# Side-chain swaps in a minibinder against an SCP2 domain-containing protein

The target was an SCP2 domain-containing protein from Actinomycetes, possibly a single domain of the full protein.

Target sequence: MTSPIFFSPSWAEAVGKALEAGPDEATLAGKLPEYWDFCNLIRYTYRSSWALGVRDLPAELGGGERYLVVAWGDGHVTDCRIVDGSETADATYVLAADFRDWKALHEGYDALRTVMYRKLLLERGDLLEFFKAIYFFVESLALIAKVPTSFPANAEALAPT

Starting minibinder: MSKIEKLEKYTKFLFKIYEELADKVDRGEADEEDIKLYEKVFRIILDLNGIVMEEEIKELIRRARQ

The two are predicted to dock like this:
Amino acid sequence: MTSPIFFSPSWAEAVGKALEAGPDEATLAGKLPEYWDFCNLIRYTYRSSWALGVRDLPAELGGGERYLVVAWGDGHVTDCRIVDGSETADATYVLAADFRDWKALHEGYDALRTVMYRKLLLERGDLLEFFKAIYFFVESLALIAKVPTSFPANAEALAPT
Amino acid sequence: MSKIEKLEKYTKFLFKIYEELADKVDRGEADEEDIKLYEKVFRIILDLNGIVMEEEIKELIRRARQ
Repeated sequence: MTSPIFFSPSWAEAVGKALEAGPDEATLAGKLPEYWDFCNLIRYTYRSSWALGVRDLPAELGGGERYLVVAWGDGHVTDCRIVDGSETADATYVLAADFRDWKALHEGYDALRTVMYRKLLLERGDLLEFFKAIYFFVESLALIAKVPTSFPANAEALAPT
Repeated sequence: MSKIEKLEKYTKFLFKIYEELADKVDRGEADEEDIKLYEKVFRIILDLNGIVMEEEIKELIRRARQ
């Protein structure tokens, strides 16, 4: 198995590395430098954390719901791990999407439209403050979507390692 | 009222419009004109928040260099 299982601890590790690395050269070429300058201004002053939830996990992936916690400090990822819902109390923002919407995002559905159409919905946290940093969040979500990820048909038989 | 305070006030009002349209979209009741308005309102919210965030970051950086 070369790709981590969706929402497993090894997947969270890969996500943390992708977020720390930031956009690759192909992605950077897709926007004007001023756009990335603005995202970087946000990133390097960002001190909030996200709990990004998945609902309706297939039984093959453990069922129910689960959260990815991402914390930022001085432009660096300081925490990136899988937790259950009881451990999201300290997150600045809690957002959640159905499994099908996470899979669509991974398959190329646009990250900004995921937020626009409330596919990934802010369930806890100050909406106005969240949206001030929205381009940084959307680019982070796009990075997460590009992490090579395994969706095995029988995830329970493959139990996380 | 400062420029930033005005922008935040306008943004709060626009979020109310956005949420009403989003609910209509979620119920399958939005027509083509509703969708166009929805996407325009969302884009305006992003633009206003971008201005506010840029000014807040510039002030944060200025104070850190004192």

All structures here were modelled, and every statement about binding rests on a computed assessment of the interface, with nothing measured.

## 1. Glu8→Asp

Swapping Glu8→Asp in the binder's first helix sent computed binding down. Glu8 had formed a salt bridge with the target's Lys132, despite lying near the like charge of Glu129. Aspartate kept the negative charge but, one methylene shorter, only grazed the lysine. The lost reach probably cost more than was gained by easing the repulsion. The starting design remained the parent, the best design so far and the basis of the next step.

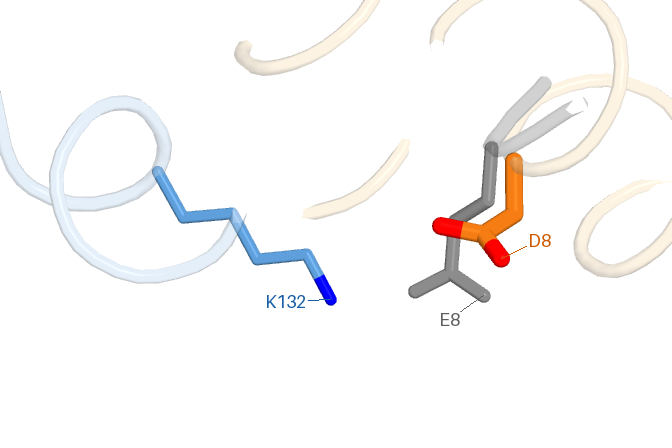
Glu8→Asp beside the target's Lys132, with the old side chain in gray, the new one in orange and target residues in blue. Here and below, any dashes link polar atoms that lie close in one sampled model; the text counts only contacts that most of the models share.

## 2. Phe15→Leu

With Phe15→Leu, also in the first helix, the binder was predicted to bind more tightly. Leucine lay against the same hydrophobic target residues as the ring had: Leu127, Leu128 and Phe131.

The differences appeared nearby. The binder's Tyr18 and Ile45 gained contact with the target's Phe131, and its Asn49 made a hydrogen bond to the backbone of the target's Leu128, although binder Leu46 lost touch with target Leu112. The smaller side chain may have let its neighbors settle closer to the surface. This design became the parent.

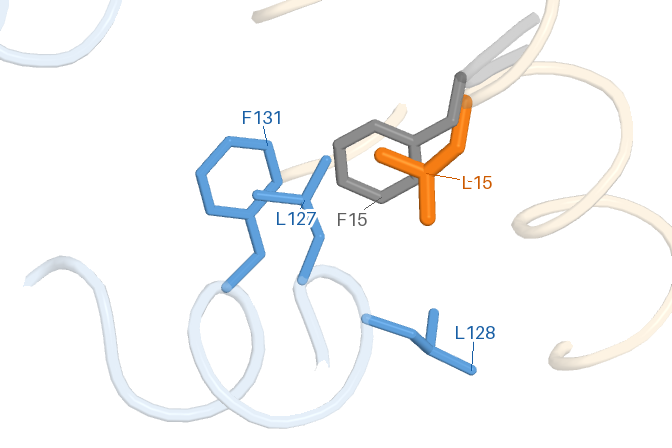
Phe15→Leu with the target's Leu127, Leu128 and Phe131.

## 3. Leu15→Val

Computed binding fell when the same binder position was changed again, by Leu15→Val. Of leucine's three partners on the target, valine retained only Leu127, losing Leu128 and Phe131. Valine is shorter and branches right beside the backbone, so it probably could not span the patch. Leu15 was kept.

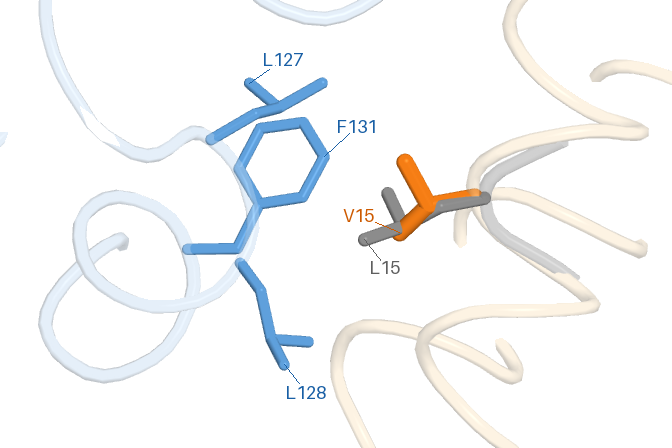
Leu15→Val with the target's Leu127, Leu128 and Phe131.

## 4. Thr11→Ala and Tyr38→Phe

This step combined Thr11→Ala in the binder's first helix with Tyr38→Phe in its second, and computed binding went up. Thr11 had rested on the target's Leu128, which alanine only brushed. Phe38 preserved the ring's contacts with the target's Met116 and Tyr117 but, lacking a hydroxyl, gave up the hydrogen bond to the Met116 backbone. Elsewhere, binder Ile45 parted from target Phe131, and binder Val52 from target Lys132.

These changes were all losses and did not explain the gain, nor could either swap be credited alone. Both passed into the new parent.

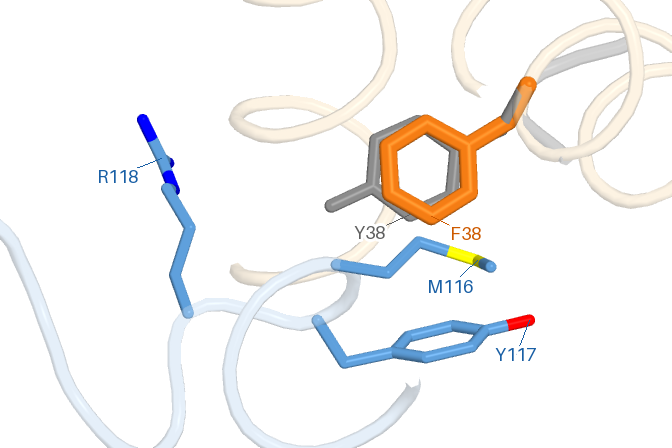
Tyr38→Phe with the target's Met116, Tyr117 and Arg118.

## 5. Glu19→Val

The swap Glu19→Val, in the binder's first helix, left computed binding about the same. Glutamate had leaned on the target's Leu127 without forming a salt bridge, while valine lay just within reach of Leu127 and Arg118. Neither the charge nor the closer contact seemed to matter much. The parent kept Glu19.

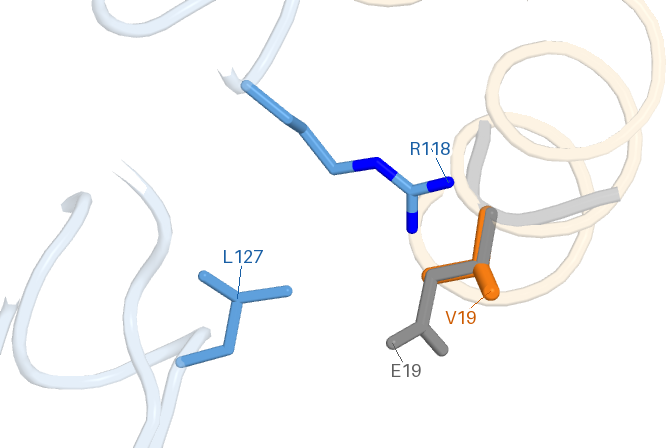
Glu19→Val near the target's Arg118 and Leu127.

## 6. Leu15→Met and Glu19→Phe

A binder carrying both Leu15→Met and Glu19→Phe was predicted to bind more weakly. Methionine reached the target's Leu127 and Phe131 but missed Leu128. Phe19, for all its added surface, met only Leu127, as glutamate had. The binder's Tyr18 also lost its contact with target Phe131.

An unbranched methionine may have fitted the patch less well than leucine, but the bulky ring one helical turn away could also have been responsible. Neither swap was carried forward.

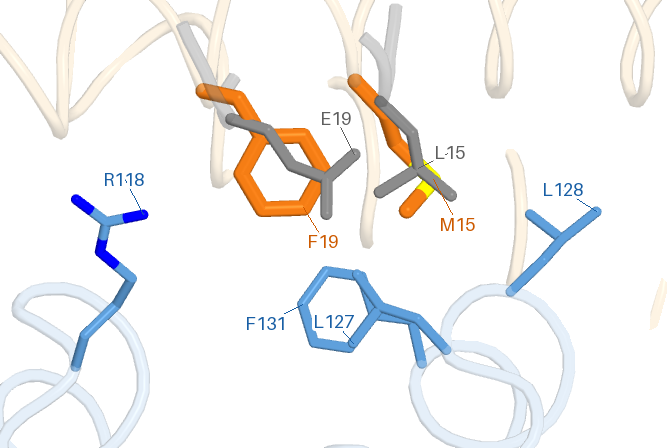
Leu15→Met and Glu19→Phe with the target's Arg118, Leu127, Leu128 and Phe131.

## 7. Met53→Gln

Computed binding held roughly steady after Met53→Gln in the binder's second helix. Methionine had touched the target's Phe38, Ile42 and Lys132. Glutamine, similar in length but polar at its tip, kept Phe38 and Lys132 and let go of Ile42. That one hydrophobic contact apparently contributed little. Met53 stayed in the parent.

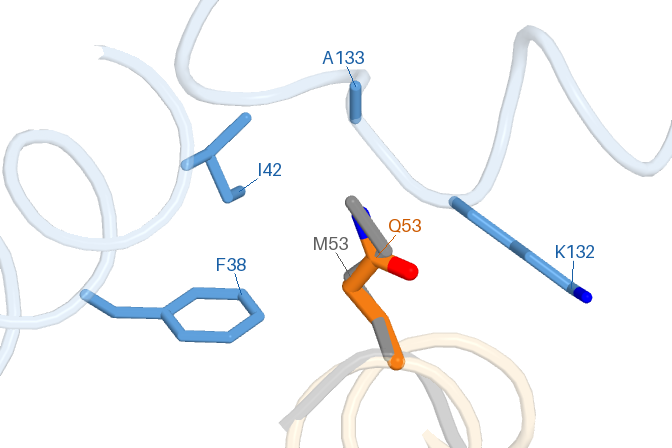
Met53→Gln among the target's Phe38, Ile42, Lys132 and Ala133.

## 8. Phe38→Tyr and Glu39→Gln

Two adjacent swaps in the binder's second helix, Phe38→Tyr and Glu39→Gln, brought computed binding down sharply. Tyrosine restored the hydrogen bond to the backbone of the target's Met116 and kept the ring against Met116 and Tyr117. Glu39 had formed a salt bridge with the target's Arg113, lain against Met116 and Tyr117, and hydrogen-bonded to Tyr117. Neutral glutamine retained the Met116 contact and the hydrogen bond, but lost the salt bridge and the close fit against Tyr117.

The missing salt bridge was the most visible change, yet a paired swap could not establish it as the cause. The parent was unchanged.

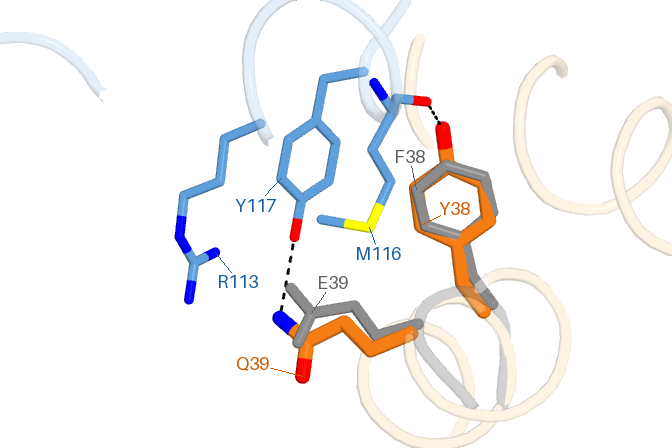
Phe38→Tyr and Glu39→Gln with the target's Arg113, Met116 and Tyr117.

## 9. Asn49→Gln

Lengthening a side chain in the binder's second helix, by Asn49→Gln, raised computed binding. Asparagine had hydrogen-bonded to the backbone of the target's Leu128 while lying against Phe131 and Lys132. Glutamine did all of this and also nestled against Leu128 itself.

The surroundings shifted too. Binder Ile45 and Val52 regained target Phe131 and Lys132, respectively, while binder Leu15 and Tyr18 lost Phe131 and binder Glu19 lost Leu127. The extra methylene plausibly let the amide keep its hydrogen bond while the second helix sat more snugly, at some expense to the first. The Gln49 design became the parent.

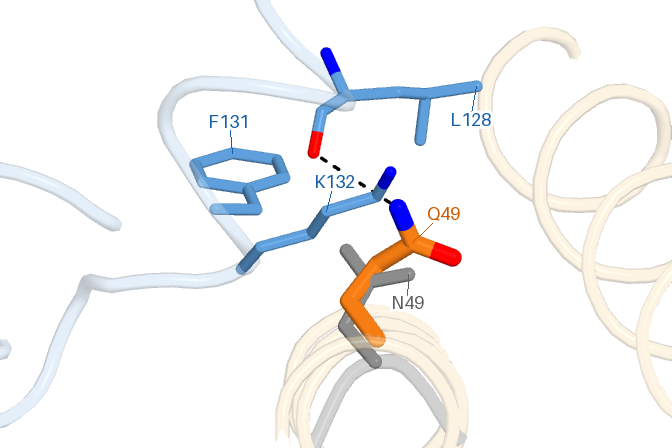
Asn49→Gln with the target's Leu128, Phe131 and Lys132.

## 10. Asp23→Glu

In the binder's first helix, Asp23→Glu made no appreciable difference to computed binding. Both acids formed a salt bridge with the target's Arg118, whose long, flexible side chain extended from a loop and could presumably meet either one. In contrast to position 8, the shorter acid already reached its partner. Asp23 was retained.

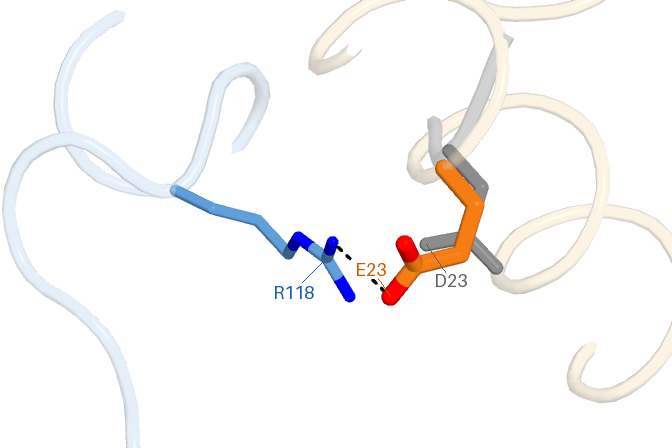
Asp23→Glu beside the target's Arg118.

## 11. Glu39→Ala

Cutting the binder's side chain back with Glu39→Ala left computed binding essentially level. Alanine still touched the target's Met116, but the salt bridge to Arg113 and all contact with Tyr117, including the hydrogen bond, were gone.

These polar interactions therefore seemed dispensable in this parent, perhaps because they barely repaid the cost of taking a carboxylate out of water. The result also cast doubt on the lost salt bridge as a sufficient explanation for step 8. The parent kept Glu39.

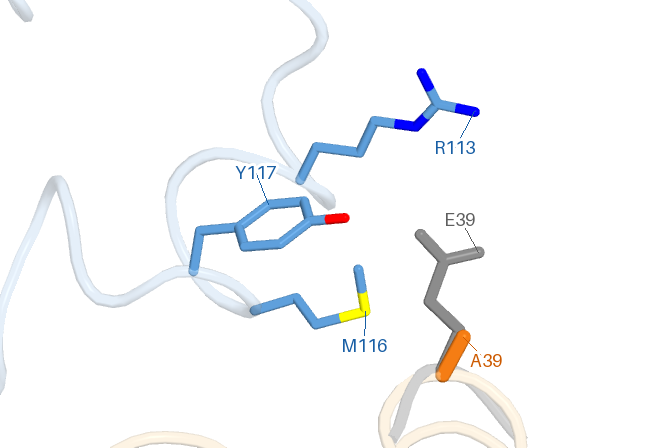
Glu39→Ala with the target's Arg113, Met116 and Tyr117.

## 12. Glu39→Ser

With Glu39→Ser, the binder was predicted to bind about as well as the parent. Serine lost glutamate's links to the target's Arg113 and Tyr117 and only skimmed Met116. Together with alanine, it suggested that a small, uncharged residue was acceptable here even with little contact. The swap was not adopted.

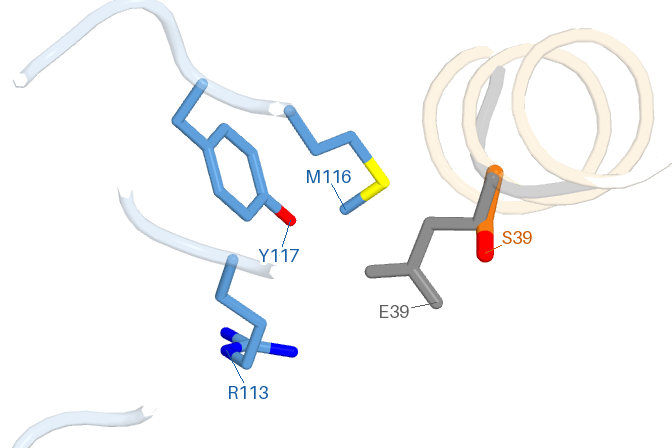
Glu39→Ser with the target's Arg113, Met116 and Tyr117.

## 13. Arg43→Tyr

Computed binding scarcely moved on swapping Arg43→Tyr in the binder's second helix. Arginine had only fleeting contact with the target's Leu112 and Met116, whereas tyrosine lay against both. A ring suits such nonpolar partners, but the binder's Phe42 already touched them, and further coverage may have had little to add. Arg43 remained.

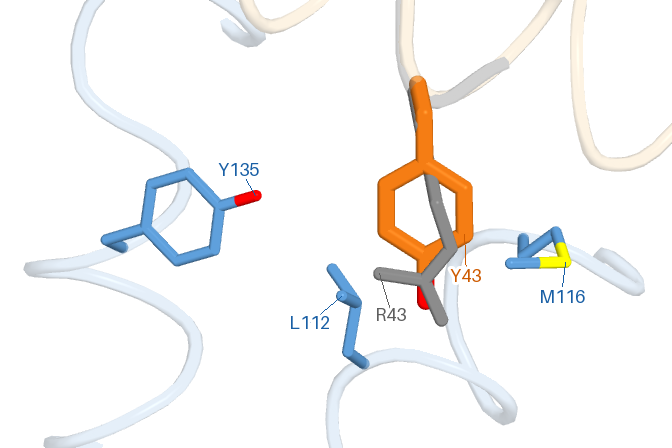
Arg43→Tyr near the target's Leu112, Met116 and Tyr135.

## 14. Phe38→Tyr

Made alone, the binder swap Phe38→Tyr left computed binding much as it was. The ring stayed against the target's Met116 and Tyr117, and the hydroxyl again bonded to the Met116 backbone, with no evident net benefit.

This hinted that Thr11→Ala had mattered in step 4, and that the drop in step 8 arose from Gln39 or from its pairing with Tyr38. Both inferences were uncertain, because the parent had since acquired Gln49. Phe38 stayed in the binder.

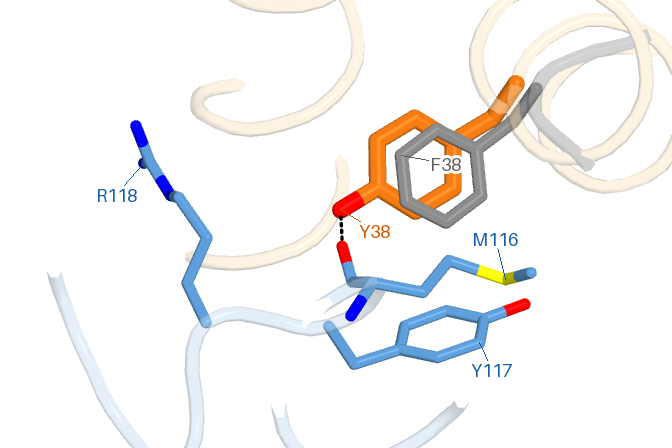
Phe38→Tyr with the target's Met116, Tyr117 and Arg118.

## 15. Gly50→Ala

Adding a methyl group to the binder's second helix, by Gly50→Ala, had no clear effect on computed binding. Glycine had only approached the target's Phe38, and alanine made firm contact with it. Alanine also generally favors helices, but the added surface was evidently too small to register. The parent kept Gly50.

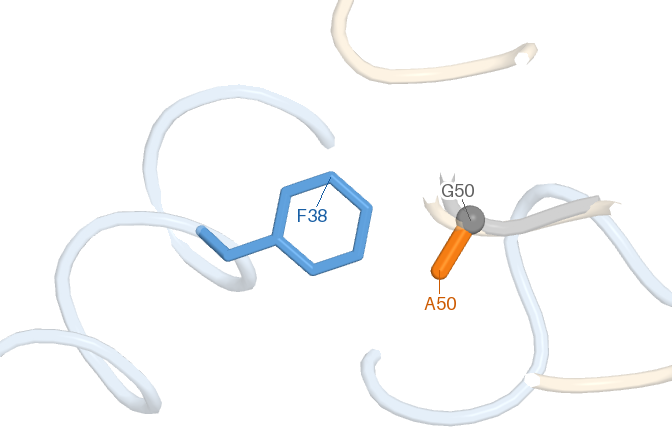
Gly50→Ala beside the target's Phe38.

## 16. Lys12→Leu

After Lys12→Leu in the binder's first helix, computed binding was practically unchanged. Both side chains rested on the target's Leu128. The methylenes of lysine probably already supplied the nonpolar contact that leucine offered. Lys12 was kept.

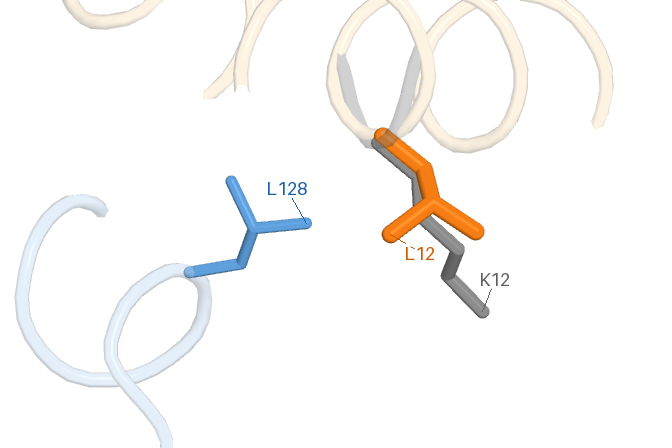
Lys12→Leu beside the target's Leu128.

## The resulting design

The best design overall came from step 9 and carried Thr11→Ala, Phe15→Leu, Tyr38→Phe and Asn49→Gln. It was predicted to bind far more tightly than the starting design, and its interface was modelled with confidence.

Final minibinder: MSKIEKLEKYAKFLLKIYEELADKVDRGEADEEDIKLFEKVFRIILDLQGIVMEEEIKELIRRARQ

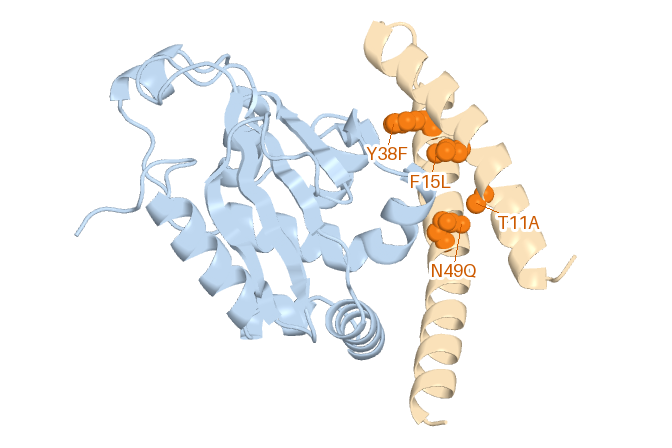
The whole final complex, with the target in pale blue, the binder in pale orange and the side chains that differ from the start as orange spheres.

## What the predictions favor for this target

The predictions favored a close fit around the target's Leu127, Leu128 and Phe131. Leucine suited binder position 15 better than bulky phenylalanine or short valine. Glutamine was preferred to asparagine at 49, where it combined a backbone hydrogen bond with nonpolar contact. The binder's Phe42, Ile45 and Leu46 also covered Phe131, and its Ile57 met the target's Leu41 and Ile42, though these positions were never varied.

At the target's Met116 and Tyr117, either phenylalanine or tyrosine served at binder position 38, and alanine at 11 was best kept, having arrived with a gain. Among the charges, position 8 called for an acid long enough to reach the target's Lys132. Either acid at 23 paired with Arg118, while 39 tolerated alanine or serine in place of glutamate.

The swaps to avoid were those that shortened reach at 8 or 15, along with the pairs Met15 with Phe19 and, above all, Tyr38 with Gln39. More hydrophobic side chains at 12, 19, 43 or 50, introduced singly, brought no predicted benefit.